A nanobody against a probable 2-phosphosulfolactate phosphatase

The surface this nanobody covers consists of an exposed helix, the loop that follows it, and the end of a second helix with its own trailing loop. It belongs to a probable 2-phosphosulfolactate phosphatase from Microbacteriaceae. Every structure and outcome here is computed, and none comes from a binding experiment.

The target sequence: MHDQSQYQVRFDWGVDGAARVGADVDVFVVVDVLGTDGQDGDGGIPEGYVADDVPAGVAIVAGSLRNRTAVAEWVLARQARKGERVIVAVIAVGDSGGDGIRFAVEDQFGAGAVIDALAAAGIDYCSPEAAAACASFTALRTGIGHLISASANGRRLLEQGRGHEVHLAAELDVSGEVPVVKE

The starting nanobody: QVQLVESGGGLVQAGGSLRLSCAASGATHDLRVMTWFRQAPGKEREFVAAVILPTGSTTYLPSVKGRFTISRDNAKNTVYLQMSSLKPEDTAVYYCGGFLRGSGPGGDNDIYWGQGTQVTVSS

Here is the predicted structure of the unmutated complex.
């Protein structure tokens, strides 16, 4: 097997990535730290992630730097209610262009932050892909606000006079809300 | 391995109270969640309550929220379910479950269950 299907915590990019790692997944956590096209400050889930073929019983929630711990607790509570292990796919949205997904470093940091919080909660059987995203966050955590501002999307928003959105998105663990797209 | 032993079940009149205990022993340092499920005859088992051990956060089946309280005693590795305002429909075998931290590729489910304790609520 040359995929992530053996792991409890998986990581990939975009809608196609969700399909690649989504076998038997209980929860998708979709991460879009700076949003696209002026989404609200909490970073809602882009359209396209609510696919008609998502099975009943699969949850889709929004994760970010702001709610990473709340997301981990939400997942752990779902595991407790299920009475079985839950499988989690953390999906970094990235930038969408006409030809596919462009890398957005802030979404890797947000995904890594969620994976780190899941591990702290004991949901830690991570694929190498998830572990690498986690390591990128933990290694750079103390500078995360600067790194978000200095990212390509961060600089674009600052040039547009939208620096307040960048600063809000970079705040760590300040929200207890978990936006649920599908339960 | 972890062993879970429930106690405190019994017969009680409607409106009464019981306190269930679940004592954990063995390799308990890896426990992350302790949970209560129940199963009435002829029905599927049903989640009742859970406590997330690192944070103390709790969650409940909506029909028992406000009547049941899950709590823990870390010094004794024991979790309690305080049940009040009991109704005949709460009659079931109550099972304690423990979720351990996941480990290693291809590992078994790290979920352990007790043998159960009978709760009977008479009208």

Residues are numbered sequentially along each chain, with no antibody numbering scheme. Mutations are always in the nanobody, and each variant is built on and compared with the reference, the best design up to that point.

What does R32L+G104Y do to the starting design? R32 in CDR1 rests against target G122, and G104 in CDR3 grazes target Y125. The pair is predicted to be tolerated, and the reference stays. L32 keeps the G122 contact and Y104 lies against Y125, with no net benefit.

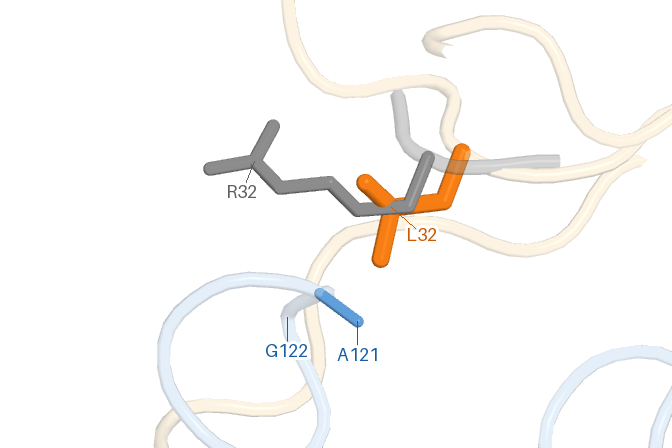
R32L near target A121 and G122, with the old side chain in gray, the new one in orange and target residues in blue. The close-ups each come from a single predicted structure, whose polar contacts are dashed; the text goes by what most predictions agree on, which may be fewer bonds.

How does G106D+G107P fare? Neither CDR3 glycine has a steady hold on the target. Predicted affinity is far higher, and this becomes the reference. P107 sits against target R85, D106 brushes it, and the backbone of nanobody G104 now hydrogen-bonds to it, although nanobody T55 loses its bond to target E73. Proline may stiffen the loop while aspartate complements the arginine's charge, but their shares cannot be separated.

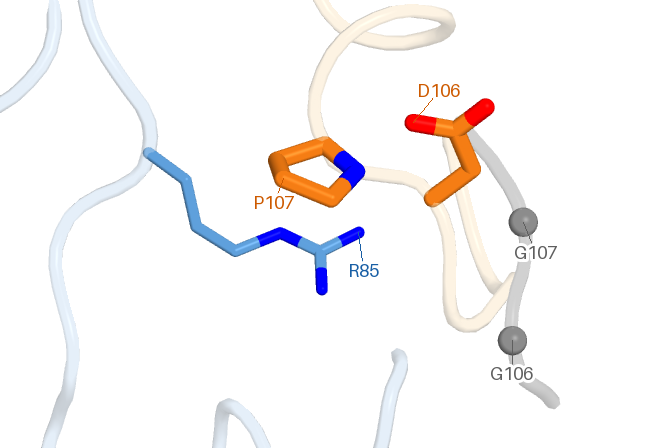
G106D+G107P beside target R85, with the old binder laid onto the new pose.

What about R32K+S103G? R32 now leans on target A121, while S103 in CDR3 skims target D124 and Y125. The variant scores level with the reference and is set aside. K32 adds a hydrogen bond to the target's A120 backbone, and G103 makes only faint contacts. Position 32 seems accommodating.

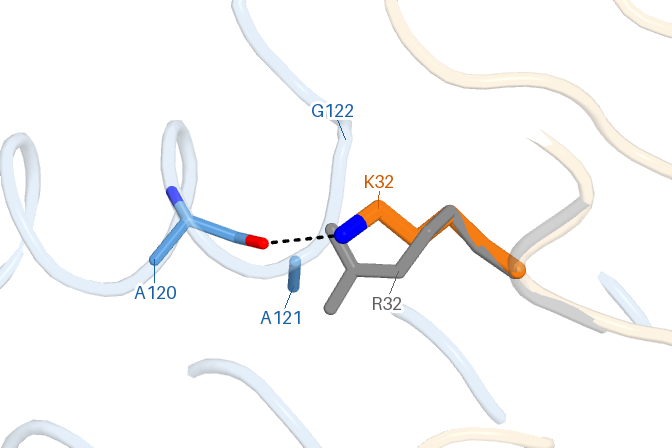
R32K with target A120, A121 and G122.

Where does T35I+D110E lead? T35 in CDR1 lightly touches target A80, and D110 in CDR3 forms a salt bridge with target R85. The variant scores far below the reference. I35 presses against A80 and E110 keeps the bridge, but nanobody T59 and I111 lose contact with target R81 and G83, respectively. The larger side chains may shift the fit.

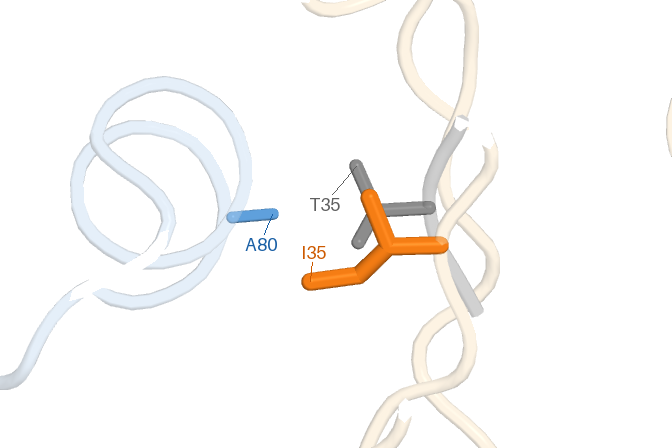
T35I beside target A80.

What happens with G102V+G104Y? G102 in CDR3 grazes target G122, D124 and Y125, and G104 makes its backbone bond to R85. Predicted affinity is much lower. Both new side chains reach Y125 and V102 also meets R85, but the backbone bond goes, as does the packing of nanobody P105 and P107. The loop shape that came with G106D+G107P may depend on glycine, which would explain why G104Y was tolerated earlier.

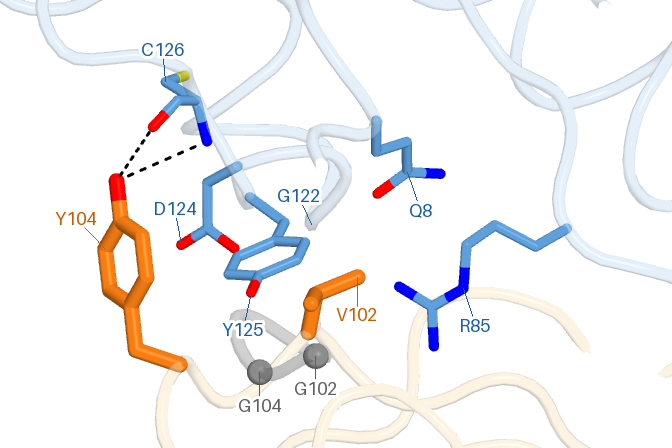
G102V+G104Y among target residues including R85, D124 and Y125.

And G104Y+D110E? Both original residues hold target R85, one by its backbone and one by its charge. The combination is predicted to be severely damaging. Y104 lies against Y125, E110 has no steady partner, and nanobody P107 comes off R85. Losing this cluster around the arginine is the likely cost.

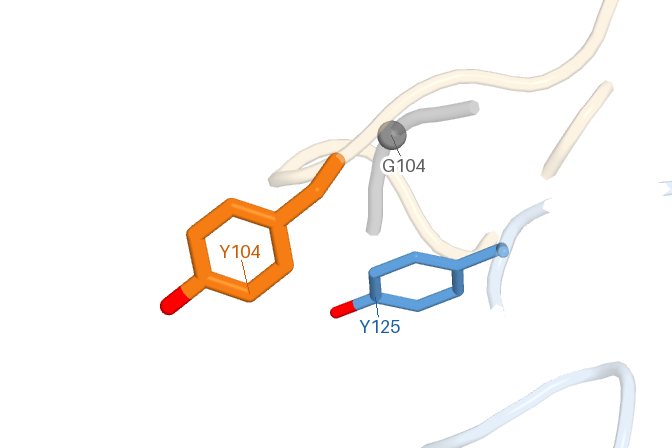
G104Y next to target Y125.

What comes of the smaller residues in G104A+D106S? G104 bonds to target R85, which D106 only brushes. This variant falls far below the reference in predicted affinity. A104 touches Y125 in place of bonding to R85, and S106 makes no lasting contact. Even a methyl group may disturb this turn, though the lost negative charge could also matter.

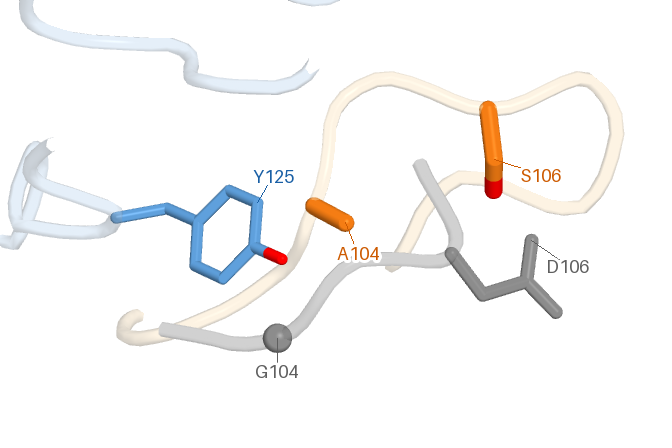
G104A+D106S with target Y125.

How does R32K+S57T compare? R32 contacts target A121, and S57 in CDR2 is just within reach of target E73. Predicted affinity is essentially unchanged, so neither mutation is kept. K32 again bonds to the A120 backbone, and T57 stays peripheral. Nanobody T55 regains its bond to E73 while T59 loses its bond to R81, perhaps an even trade.

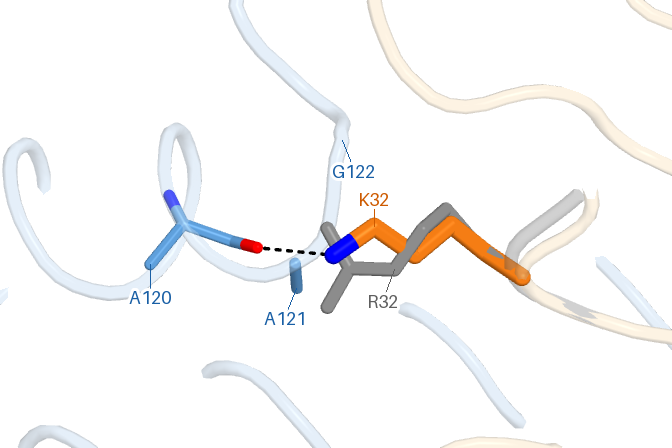
R32K alongside target A120, A121 and G122.

What is the effect of D106E+D110R? D106 sits at the fringe of target R85, and D110 pairs with its charge. The variant scores well below the reference, a large drop. Neither new residue finds a steady contact, and nanobody P107 leaves R85. Putting a positive charge where an acid met the arginine is the likeliest cause.

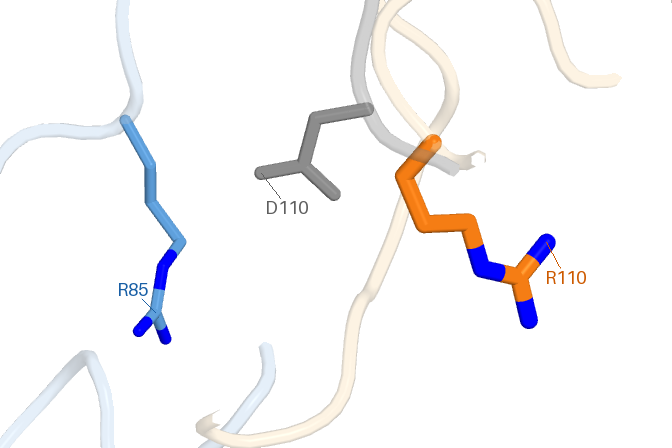
D110R and target R85.

Does V33I+T59N change anything? V33 in CDR1 lies against target L76, and T59 in CDR2 hydrogen-bonds to target R81. These mutations are predicted to be tolerated, but are not carried forward. I33 extends to A80, while N59 only skims A77 and R81. Extra nonpolar contact may offset the lost bond.

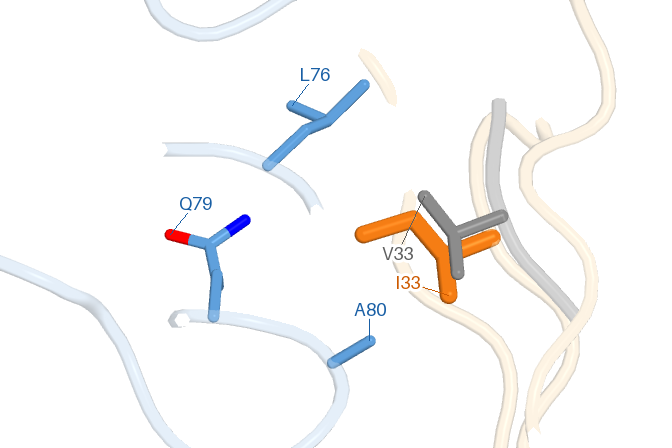
V33I with target L76, Q79 and A80.

What does R101K+S103N bring to CDR3? R101 rests on target G122, and S103 lightly touches D124 and Y125. The pair is predicted to be advantageous and becomes the reference. N103 hydrogen-bonds to target Q8 and the G122 backbone, and the backbones of nanobody G102 and N103 both bond to D124. T55 also recovers its bond to E73. With K101 hardly engaged, the asparagine's amide, which can both donate and accept hydrogen bonds, is a plausible contributor, though it is not tested alone.

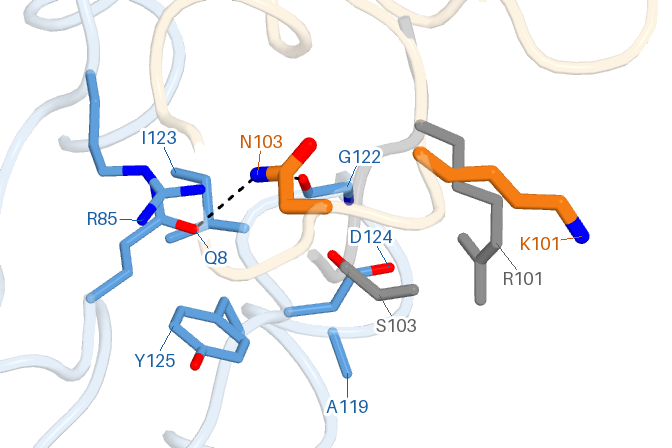
R101K+S103N among target residues including Q8, G122 and D124.

How does CDR2 respond to P54R+T55S? P54 has no steady target contact, and T55 hydrogen-bonds to E73. Predicted affinity is higher, and the reference takes on both mutations. S55 preserves the bond and R54 just reaches target A120. These contacts do little to explain the gain.

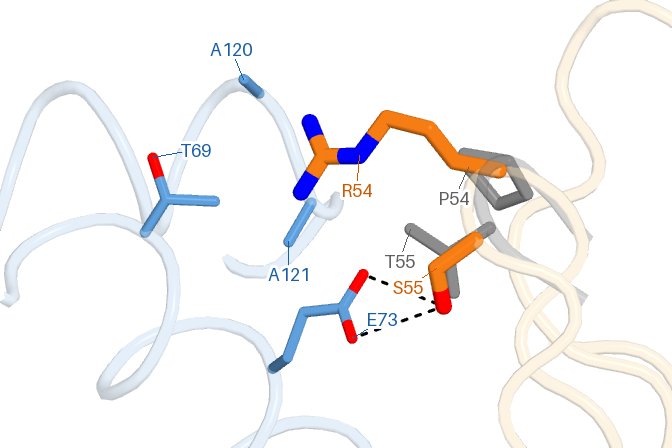
P54R+T55S near target E73 and A120.

What follows from P107E+I111M? In CDR3, P107 lies against target R85 and I111 against target G83. The variant scores below the reference. E107 still touches R85 but forms no salt bridge, and M111 loosens from G83. Nanobody T35 and framework R45 also lose hydrogen bonds to the target backbone at A80, K82 and G83. The more flexible side chains may hold this region less firmly.

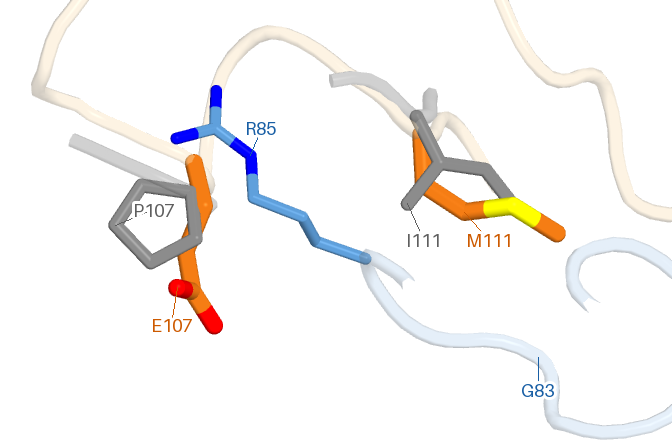
P107E+I111M with target G83 and R85.

What about S55D+F99Y? S55 bonds to target E73, and F99 in CDR3 covers target Q79, A80, G83 and E84. Predicted affinity is far lower. D55 places a negative charge beside E73. Y99 gains hydrogen bonds to the target backbone, but those from nanobody T35 and R45 disappear. Charge repulsion and a hydroxyl intruding on a snug site could both contribute.

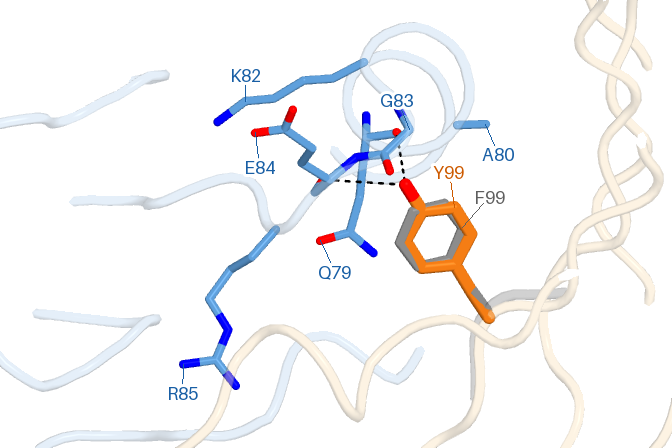
F99Y against the target stretch from Q79 to R85.

How does T59E+P105V turn out? T59 hydrogen-bonds to target R81, and P105 in CDR3 sits against target Y125. The pair is predicted to be damaging. E59 gains a salt bridge with R81, but V105 only grazes Y125, and nanobody N103 loses its bonds to Q8 and G122. Removing the proline may unsettle the loop by more than the bridge repays.

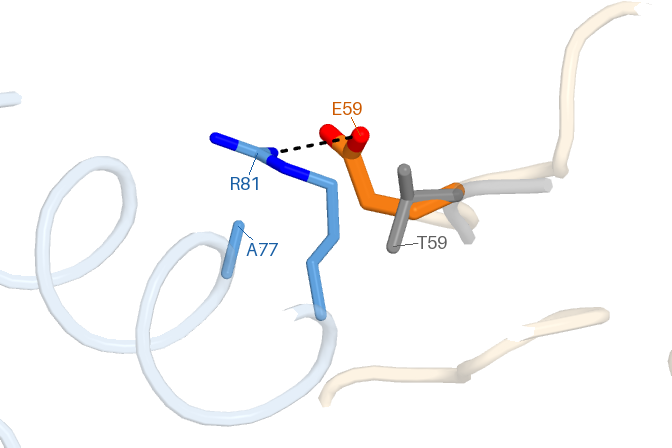
T59E with target A77 and R81.

What happens with L100F+P105R? L100 in CDR3 skims target G122, and P105 contacts Y125. Predicted affinity is lower than the reference's. F100 remains marginal, and R105 keeps little of the Y125 contact. Nanobody K101 gains a salt bridge with D124, but R45 loses its bridge to E84 and T59 its bond to R81. This again suggests that proline suits position 105.

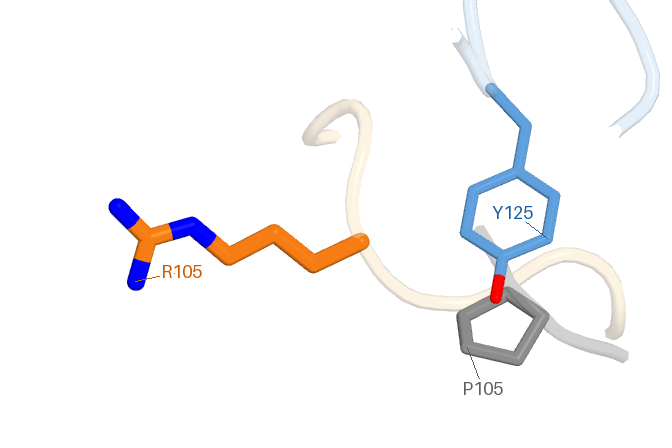
P105R near target Y125, with the old binder laid onto the new pose.

Where does N103S+D110E land? N103 bonds to target Q8, G122 and D124, while D110 both lies against R85 and pairs with its charge. The variant scores below the reference. S103 keeps only its backbone bond to D124, and nanobody G102 loses its own. E110 retains the bridge without the packing. Serine may be too short here and glutamate too long.

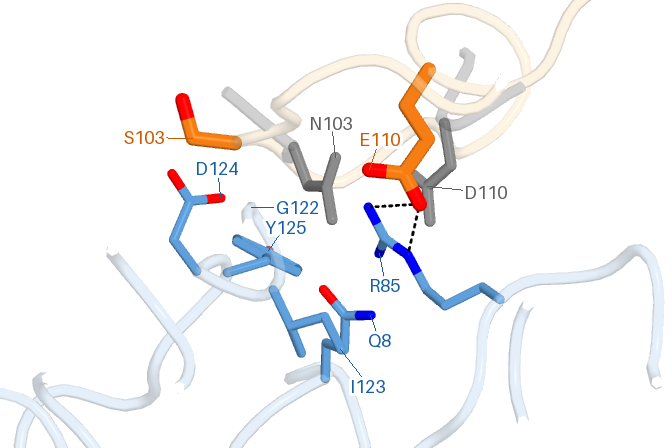
N103S+D110E among target residues including Q8, R85, G122 and D124.

The best design overall carries P54R+T55S+R101K+S103N+G106D+G107P. It scores far above the starting nanobody, and its interface is predicted with confidence.

Its sequence: QVQLVESGGGLVQAGGSLRLSCAASGATHDLRVMTWFRQAPGKEREFVAAVILRSGSTTYLPSVKGRFTISRDNAKNTVYLQMSSLKPEDTAVYYCGGFLKGNGPDPDNDIYWGQGTQVTVSS

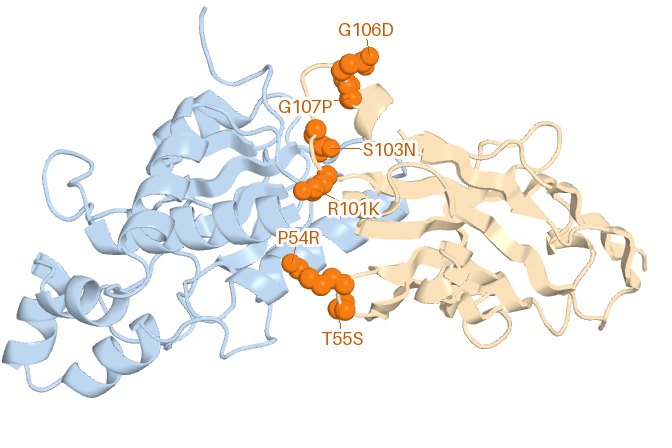
The final complex, with the target in pale blue, the nanobody in pale orange and side chains that differ from the start as orange spheres.

So what does this target want? The predictions favor a CDR3 that gathers around target R85, with glycine at 104 bonding through its backbone, proline at 107 for packing, aspartate at 110 for the salt bridge and another aspartate nearby at 106. Along the target's G122 to Y125 loop, they favor glycine at 102, asparagine at 103, which also reaches Q8, and proline at 105.

Over the target's E73 to E84 stretch, the favored design supplies nonpolar surface from V33, F37, F47, I52, F99, I111 and W113. A small hydroxyl side chain at 55 meets E73, while nanobody T35, R45 and T59 add polar contacts. Positions 32, 33 and 57 appear forgiving of the substitutions tried.

Since mutations come in pairs, individual blame remains an inference. Still, the predictions argue against replacing glycine 104 once it bonds to R85, a longer or positive residue at 110, an acid facing E73, and giving up either CDR3 proline. New contacts tend not to pay when they displace existing ones.